# Designing a Nanobody Against a Pseudooceanicola Polyketide Cyclase

The target is a polyketide cyclase from Pseudooceanicola: MGGFADTFVTRVPGQVPLSDYVAAFYTSPVFKAERLILRLAGHPSTDDDAIAVAQGTKDRFAIWRDPIRTQTELLMQEASGATASWFMVEPGSEETTLYFGSHVRPRADGSGMPFLFKVLAGFHNVYSHALLSAAARRLRAM

The starting nanobody, numbered sequentially rather than by an antibody convention, is: QVQLVESGGGLVQPGRSLRLSCAASGYNISTHIMAWYRQAPGKQRELVASINDGGRTYYADSVKGRFTISRDNGKNTVYLQMNSLKPEDTAVYYCNVIALPYWGQGTQVTVSS

Structure prediction before any mutation:
């Protein structure tokens, strides 16, 4: 997809709007582990914050800010520029296709560590799949 | 068929300005998130700026306050106004519809004294 290194795709039954997908993603147990780490690092957030951002009534939570959205897409950014997350829904007649893309940029001074980048890319892939699966499971339970 | 054509790049001295254009054809960009990326030699593409269908914008910290993204839906075109250019801004600049896998050839921006 576009400007992201990896895109993950799954399908869930029914017509799922973007806001429900993003809310399920950011309140999933897998993402809540990340939110706990961020809380301990001084960046707390609540489920209400995450849901409000997903619904477009708030423009930041934890380290994420200034989401850019359409009816079917959301691009979530953070101030350092190190990561960005892209979400999209594509409703079909009986199911919705969910897209998740994540971009982790190497630091400018980190060019001499290709093995470490390969290890981080592998963890990123597994973690991204787990995030998307957890969001899909929450949506199916609704 | 979808095409994205970037233009407006060039060689300029530090502190000068350039305006990039991205003309889209074969696809109506008016309802989509549009973005500018750049790729310096030996680096991955990085997101520089994005704009949604209602005109809300995002900028990477490295360009905030210096670059301005805009769109003209009547011309199916996205722009990047680049002010106060620095040598670190040297890259090939690409526009993109984030949801689609289409890239143009890009436009080279070189900032050198």
């Amino acid at each position: 997809m576009g400007g992201f290194a990896d895109t993950f795709v799954t399908r869930v039954p029914g017509q799922v709007p973007l806001s429900d997908y993003v809310a399920a993603f950011y309140t999933s147990p897998v993402f809540k582990a990340e939110r706990l780490i961020l809380r301990l690092a001084g960046h707390p957030s609540t489920d209400d914050d995450a849901i409000a951002v997903a619904q477009g009534t708030k423009d930041r939570f934890a380290i994420w800010r200034d989401p850019i959205r359409t009816q079917t897409e959301l691009l979530m950014q953070e101030a350092s520029g190190a990561t960005a997350s892209w979400f999209m829904v594509e409703p079909g007649s009986e199911e919705t296709t969910l897209y998740f893309g994540s971009h982790v940029r190497p630091r400018a001074d980190g060019s001499g560590m290709p093995f470490l980048f390969k290890v981080l890319a592998g963890f990123h892939n597994v973690y991204s799949h787990a995030l998307l699966s957890a969001a899909a499971r929450r949506l199916r339970a609704m | 068929q979808v095409q994205l054509v970037e233009s407006g790049g060039g060689l300029v001295q530090p502190g000068r300005s350039l305006r990039l254009s991205c003309a889209a054809s074969g696809y109506n960009i008016s309802t989509h998130i549009m973005a500018w990326y750049r790729q310096a030699p030996g680096k991955q593409r990085e997101l520089v700026a994005s704009i949604n269908d209602g005109g809300r914008t995002y900028y990477a910290d490295s360009v905030k306050g210096r670059f301005t993204i805009s769109r003209d839906n009547g011309k199916n075109t996205v722009y990047l106004q680049m002010n106060s250019l620095k040598p670190e801004d040297t890259a090939v600049y690409y526009c993109n519809v984030i949801a689609l896998p289409y890239w143009g050839q890009g436009t080279q921006v070189t900032v050198s004294s």

However plausible they look, all structures and binding effects here are computed, not measured.

## 1. Thr57 to Val

Relative to the starting nanobody, our first parent sequence, the mutation Thr57 to Val leaves the predicted association with the target about the same. Both side chains only graze target Ile68 from CDR2. Valine has threonine's shape with a methyl in place of the hydroxyl, so that hydroxyl probably contributes little. The parent sequence stays.

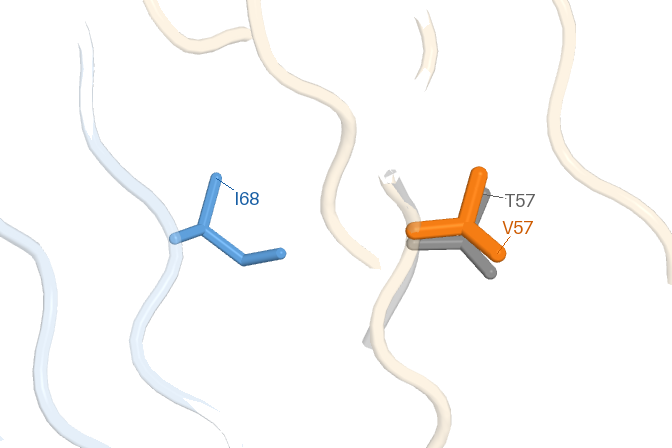
Thr57 to Val beside target Ile68, with the old side chain in gray, the new one in orange and target residues in blue. Each close-up shows one of several predicted models, with close polar atoms joined by dashes; a bond that most other predictions lack is treated as absent in the text.

## 2. Ile33 to Thr and Leu100 to Arg

The candidate containing Ile33 to Thr and Leu100 to Arg is predicted to bind far more loosely. In the parent sequence, Ile33 of CDR1 rests against target Ile68, Thr70 and Glu73, while Leu100 of CDR3 brushes target Met1 and Gly2. The candidate cannot be placed reliably on the target. A smaller, more polar residue at 33 could cost hydrophobic contact, but the new arginine may also be responsible. Neither mutation is kept.

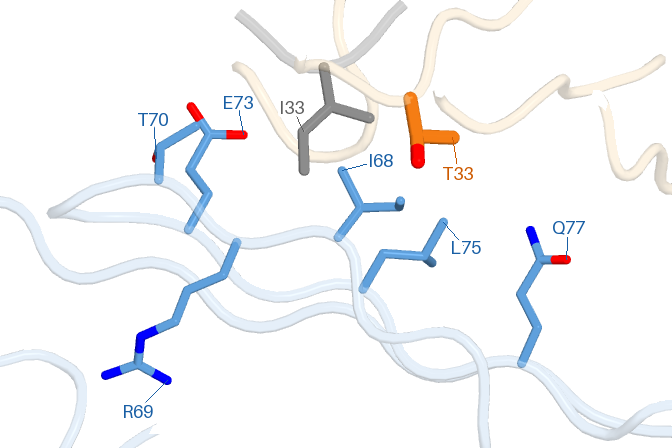
Ile33 to Thr, with target Ile68, Thr70, Glu73 and Leu75.

## 3. His32 to Arg

With His32 to Arg, predicted binding improves. The CDR1 histidine only skims target Thr70 and Glu73, whereas arginine lies against Glu73 and forms a salt bridge with it. Its longer reach and dependable positive charge likely explain the gain, which comes even though binder Trp103 no longer rests on target Gly2. This candidate becomes the parent sequence.

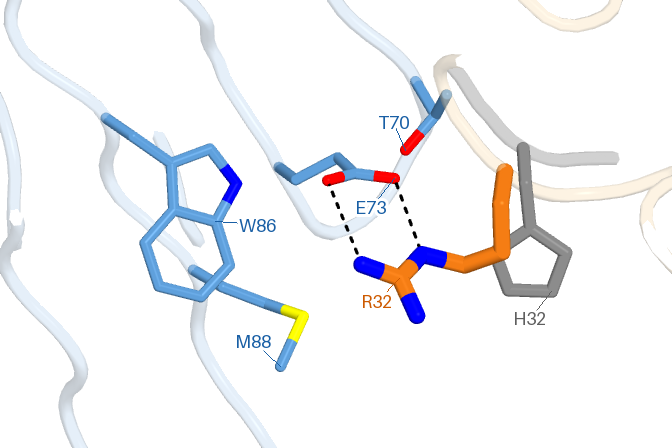
His32 to Arg, with target Thr70, Glu73, Trp86 and Met88.

## 4. Ile51 to Ser and Asp53 to Lys

Following Ile51 to Ser and Asp53 to Lys, modelled binding is greatly reduced. Before these CDR2 changes, Ile51 lightly touches target Ile68 and Asp53 sits against target Thr70; afterwards, no dependable binding arrangement emerges. Position 51 usually faces a nanobody's core, so serine may undermine the loop, while lysine reverses a charge near target Arg69. We cannot separate these possibilities, and both mutations are dropped.

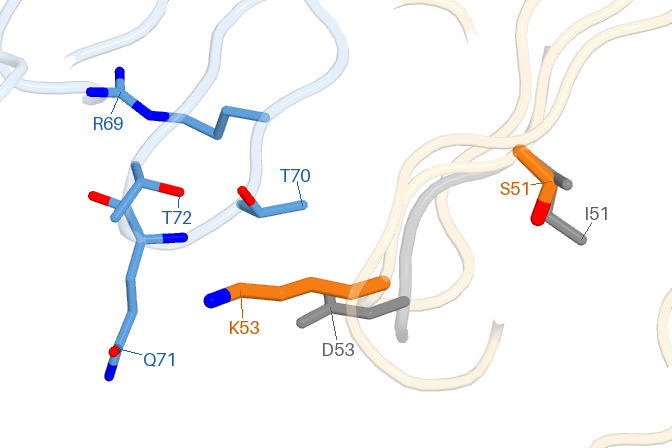
Ile51 to Ser and Asp53 to Lys, overlaid on the parent sequence's pose, with target Arg69, Thr70, Gln71 and Thr72.

## 5. Arg32 to Tyr

The Arg32 to Tyr candidate's computed affinity, compared with that of the parent sequence, is much lower. Neutral tyrosine cannot reproduce the salt bridge to target Glu73, and the complex becomes too uncertain to interpret. Lost charge may be only part of the reason: the original histidine has no such bridge either, yet gives a defined complex. The larger ring may also fit poorly. Arg32 stays.

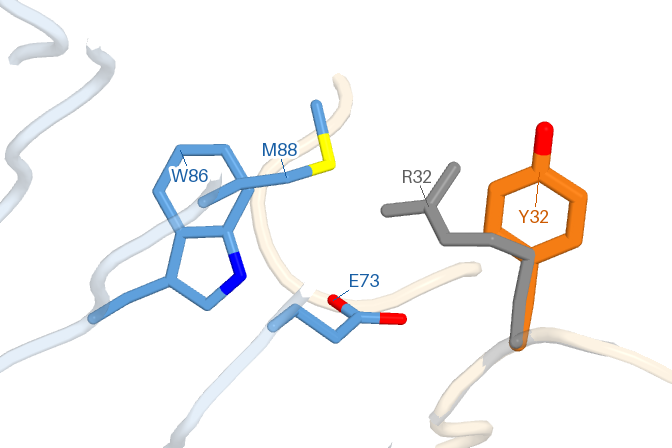
Arg32 to Tyr, overlaid on the parent sequence's pose, with target Glu73, Trp86 and Met88.

## 6. Asn52 to Asp and Arg56 to Leu

Relative to the parent sequence, Asn52 to Asp with Arg56 to Leu greatly weakens the predicted association. In CDR2, Asn52 nestles against target Ile68 and Arg69 and hydrogen bonds to the Arg69 backbone, while Arg56 grazes target Pro67 and Ile68. The candidate has no trustworthy placement. Aspartate keeps asparagine's shape but lacks its hydrogen bond donor, which could matter, although the leucine prevents a clean attribution. Neither is retained.

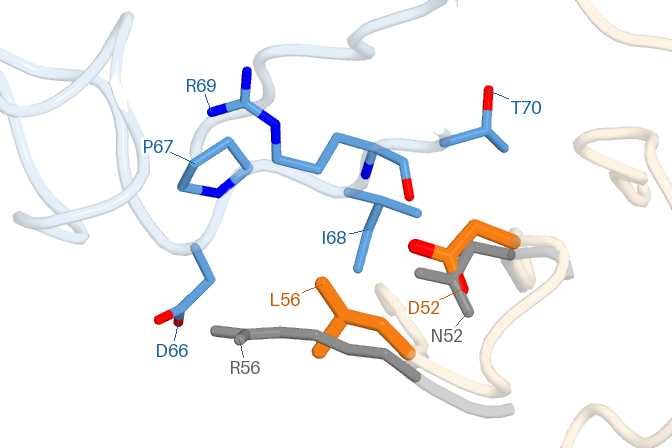
Asn52 to Asp and Arg56 to Leu, overlaid on the parent sequence's pose, with the target loop from Asp66 to Thr70.

## 7. Asn52 to Thr

The candidate containing Asn52 to Thr is expected to bind far more loosely. Asparagine's contacts with target Ile68 and Arg69 give way to an unresolved interface, and this time position 52 alone is responsible. Threonine can hydrogen bond, but it is shorter and branches near the main chain, so it may not reach the target's Arg69 backbone. Asn52 remains.

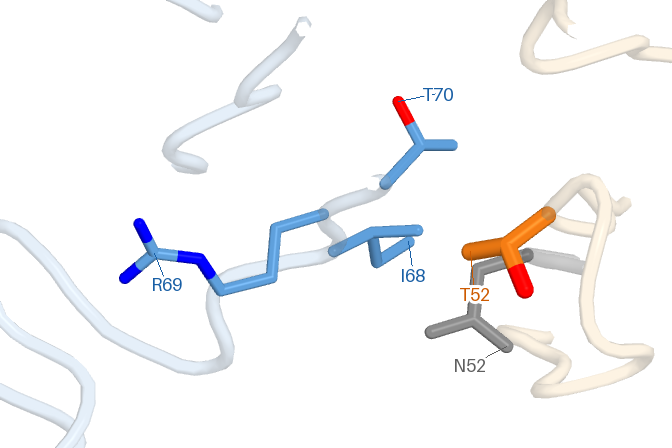
Asn52 to Thr, with target Ile68, Arg69 and Thr70.

## 8. Arg56 to Lys and Thr57 to Ala

With Arg56 to Lys and Thr57 to Ala, computed binding improves. Arg56 only brushes target Pro67 and Ile68, whereas Lys56 settles against Ile68, plausibly using its flexible hydrocarbon stem while preserving the positive charge. Ala57, like threonine, makes only glancing contact with that target residue. The visible change is at 56, but neither mutation is tested alone, so they share the credit. Both enter the parent sequence.

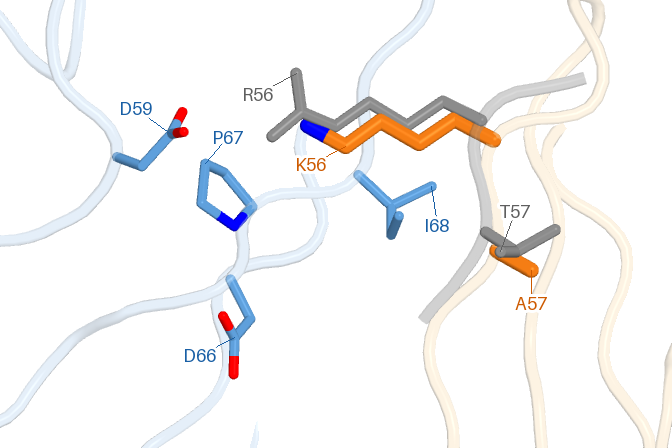
Arg56 to Lys and Thr57 to Ala, with target Asp59, Asp66, Pro67 and Ile68.

## 9. Ile33 to Val

Following Ile33 to Val, predicted binding is sharply reduced. Ile33 now lies against target Ile68, Glu73 and Leu75, and its backbone hydrogen bonds to Glu73. Valine preserves all of this except the contact with Leu75; elsewhere, binder Arg45 meets target Gly2. Being one carbon shorter, valine probably underfills the space between target Ile68 and Leu75, although the penalty is larger than the contacts readily explain. Ile33 stays.

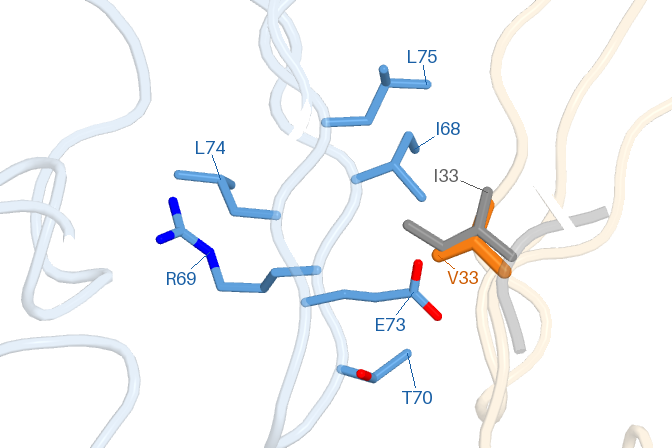
Ile33 to Val, with target Ile68, Glu73 and Leu75.

## 10. Asn52 to Trp

The Asn52 to Trp candidate's modelled affinity is far lower than the parent sequence's. Asparagine fits beside target Ile68 and bonds to the target's Arg69 backbone, but with tryptophan no convincing complex forms. Since threonine also fares badly, bulk cannot be the whole story. The site appears to need the particular length and hydrogen bonding geometry of asparagine, which we keep.

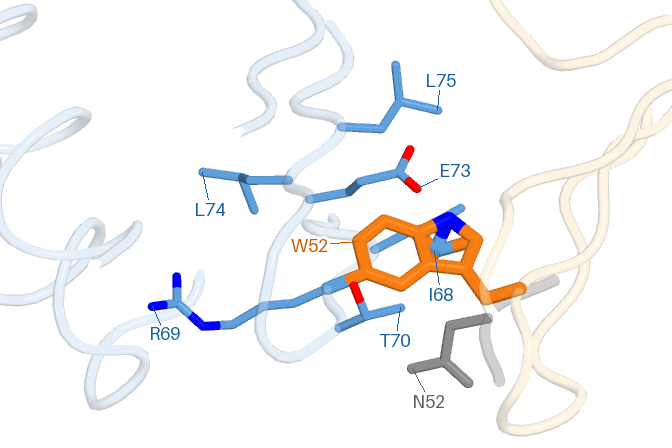
Asn52 to Trp, with target Ile68, Arg69, Thr70 and Glu73.

## 11. Tyr58 to Gln

Relative to the parent sequence, Tyr58 to Gln strengthens the predicted association. The CDR2 tyrosine leans on target Asp66, Ile68 and Gln77. Glutamine lies against target Ile68, Leu75 and Gln77, and adds hydrogen bonds to target Arg105 and the backbones of target Asp66 and Leu75. A flexible amide that both donates and accepts hydrogen bonds seems to suit these polar groups better than a rigid ring.

The framework adjusts too. Binder Arg38 meets target Pro106, binder Gln44 and Glu46 meet target Val104, and Glu46 gives up its salt bridge with target Arg105. This candidate becomes the parent sequence.

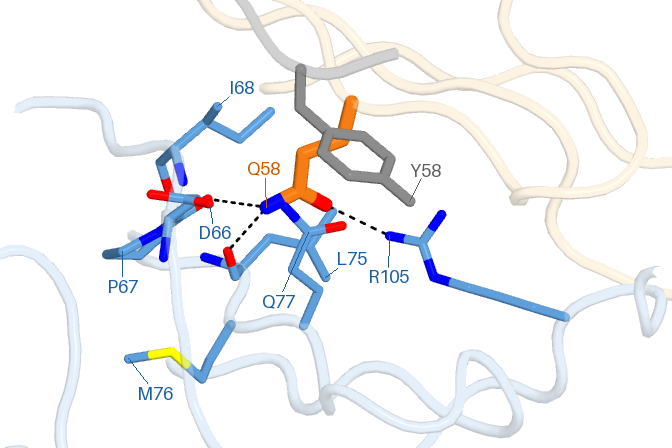
Tyr58 to Gln, with target Asp66, Ile68, Leu75, Gln77 and Arg105.

## 12. Ile51 to Leu

The candidate containing Ile51 to Leu is predicted to bind more loosely. Either residue only skims target Ile68, so the effect is probably indirect. Binder Ile33 loses target Leu75, and binder Arg38 and Glu46 lose target Pro106 and Val104, respectively. Leucine's different branching may alter how CDR2 sits on the nanobody's core. Ile51 is retained.

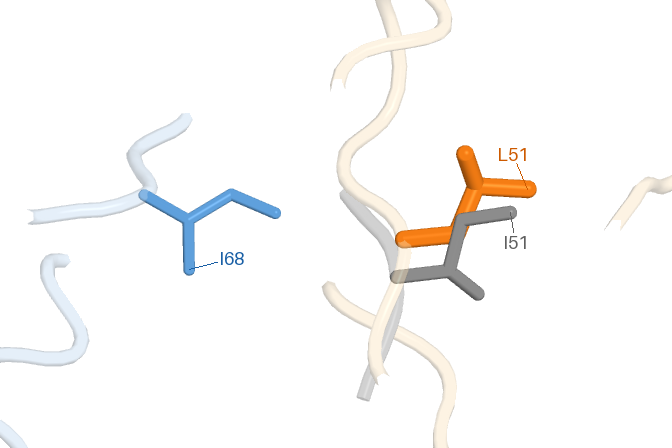
Ile51 to Leu, beside target Ile68.

## 13. Ile98 to Pro

With Ile98 to Pro, predicted binding is essentially unaffected. The CDR3 isoleucine touches target Trp86 and His103; proline keeps only Trp86, and the nanobody shifts. Binder Ile33, Glu46 and Leu47 gain contacts with target Leu74, Gly81 and Gln77, respectively, while binder Arg32, Arg38 and Gln44 lose close contact with target Glu73, Pro106 and Val104. These exchanges apparently balance, and the parent sequence stands.

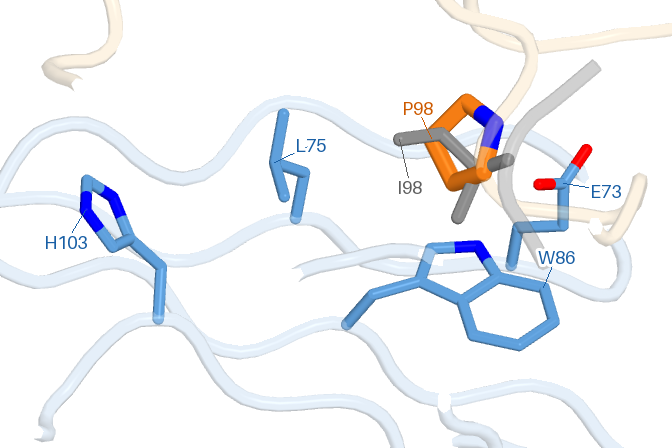
Ile98 to Pro, with target Glu73, Leu75, Trp86 and His103.

## 14. Pro101 to Gly

Following Pro101 to Gly, computed binding is about the same. Neither residue at this CDR3 position holds a lasting contact with the target. Binder Leu47 and Ala60 pick up target Arg105, while binder Ile33 loses target Leu75. Losing that contact therefore does not always carry a net cost, a caution when interpreting candidates 9 and 12. The mutation is not carried forward.

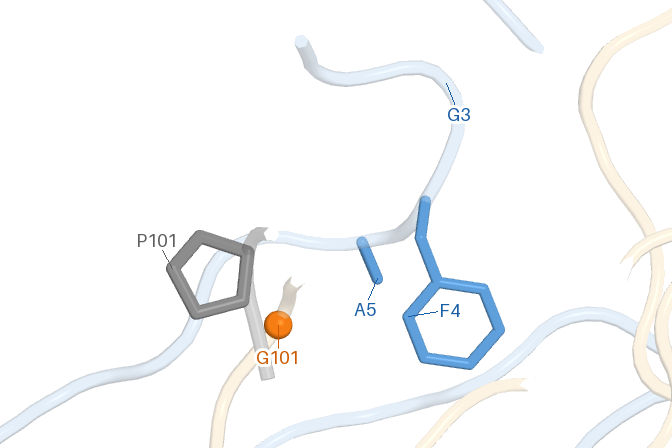
Pro101 to Gly, with target Gly3, Phe4 and Ala5.

## 15. Ile33 to Pro and Lys56 to Arg

For the candidate with Ile33 to Pro and Lys56 to Arg, expected affinity is far below the parent sequence's. Ile33 and Lys56 both rest on target Ile68, and Ile33 also engages target Glu73 and Leu75; the candidate cannot be positioned with any certainty. Proline has less reach and no backbone NH, so it could disrupt both the hydrophobic fit and the hydrogen bond to target Glu73. It is the likelier cause, since earlier parent sequences accommodate Arg56, but it is not tested alone. Both mutations are discarded.

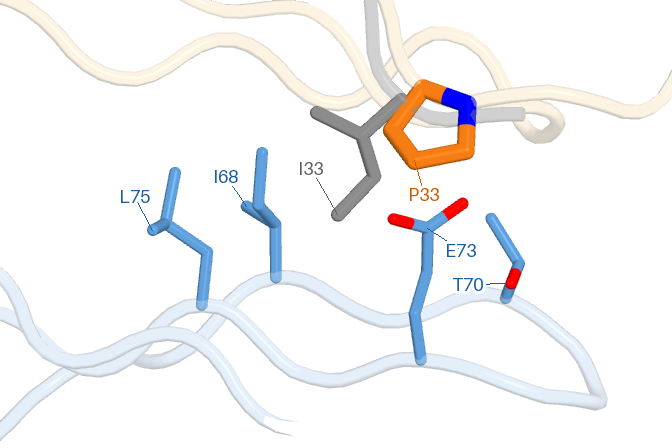
Ile33 to Pro, overlaid on the parent sequence's pose, with target Ile68, Thr70, Glu73 and Leu75.

## 16. Asn28 to Asp

Relative to the parent sequence, Asn28 to Asp does not appreciably alter the predicted association. This CDR1 position has no persistent target contact with either residue, which probably explains why the added charge is tolerated. Binder Leu47 gains contact with target Arg105 without evident benefit. The parent sequence is unchanged.

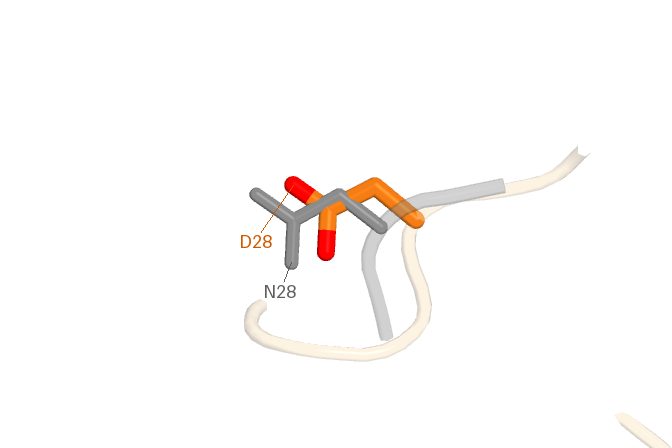
Asn28 to Asp, with no target residue near enough to be drawn.

## 17. Ser50 to Tyr

The candidate containing Ser50 to Tyr is predicted to bind more loosely. The CDR2 serine just brushes target Ile68 and Leu75, whereas tyrosine presses against target Leu75 and Gln77, and the nanobody shifts. Binder Gln58 gains close contact with target Asp66 and a hydrogen bond to target Gln77, but binder Ile33, Arg38 and Gln44 lose target Leu75, Pro106 and Val104, respectively. The ring seems to win local contact at the expense of the wider fit. Ser50 stays.

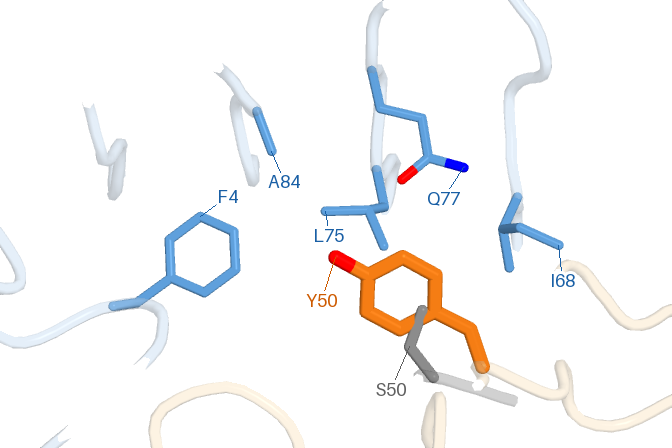
Ser50 to Tyr, with target Ile68, Leu75, Gln77 and Ala84.

## The resulting design and what the target favors

The best design is candidate 11, which carries His32 to Arg, Arg56 to Lys, Thr57 to Ala and Tyr58 to Gln. Its modelled interface is well defined, and it is predicted to bind far better than the starting nanobody.

Its sequence is: QVQLVESGGGLVQPGRSLRLSCAASGYNISTRIMAWYRQAPGKQRELVASINDGGKAQYADSVKGRFTISRDNGKNTVYLQMNSLKPEDTAVYYCNVIALPYWGQGTQVTVSS

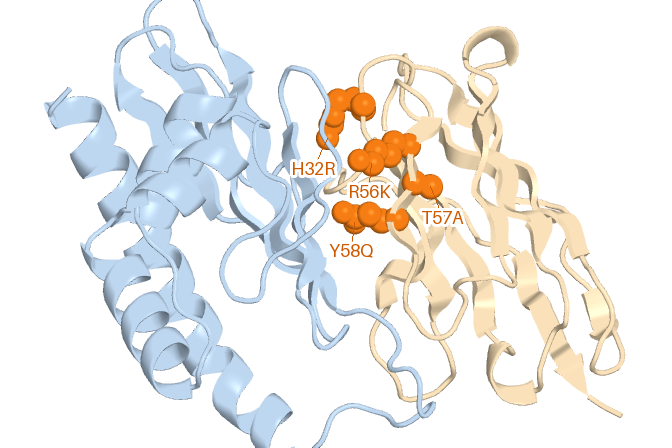
The final complex, with the target in pale blue, the binder in pale orange and side chains that differ from the start as orange spheres.

The predictions favor a close fit of CDR1 and CDR2 around the target's Asp66 to Thr70 loop and the strand bearing Glu73, Leu75 and Gln77. They prefer a long positive side chain at binder position 32, arginine, to pair with target Glu73, and isoleucine at 33 to span target Ile68 and Leu75. Amides suit positions 52 and 58: asparagine for the target's Arg69 backbone, and glutamine for target Arg105 and the Asp66 and Leu75 backbones. Lys56, against target Ile68, is favored together with Ala57.

Around this center, binder Asp53 meets target Thr70, and binder Ile98 and Ala99 cover target Trp86. Framework residues, including Tyr37, Glu46, Leu47 and Ser62, hold the target's His103 to Pro106 stretch, with a backbone hydrogen bond between binder Leu47 and target Val104. These supporting contacts are less thoroughly tested.

Binder positions 28, 57, 98 and 101 tolerate the single mutations tried, without predicted gain. The predictions argue against tyrosine at 32 or 50, shortening Ile33, replacing Asn52, and changing Ile51, whose shape seems to matter even though it hardly reaches the target.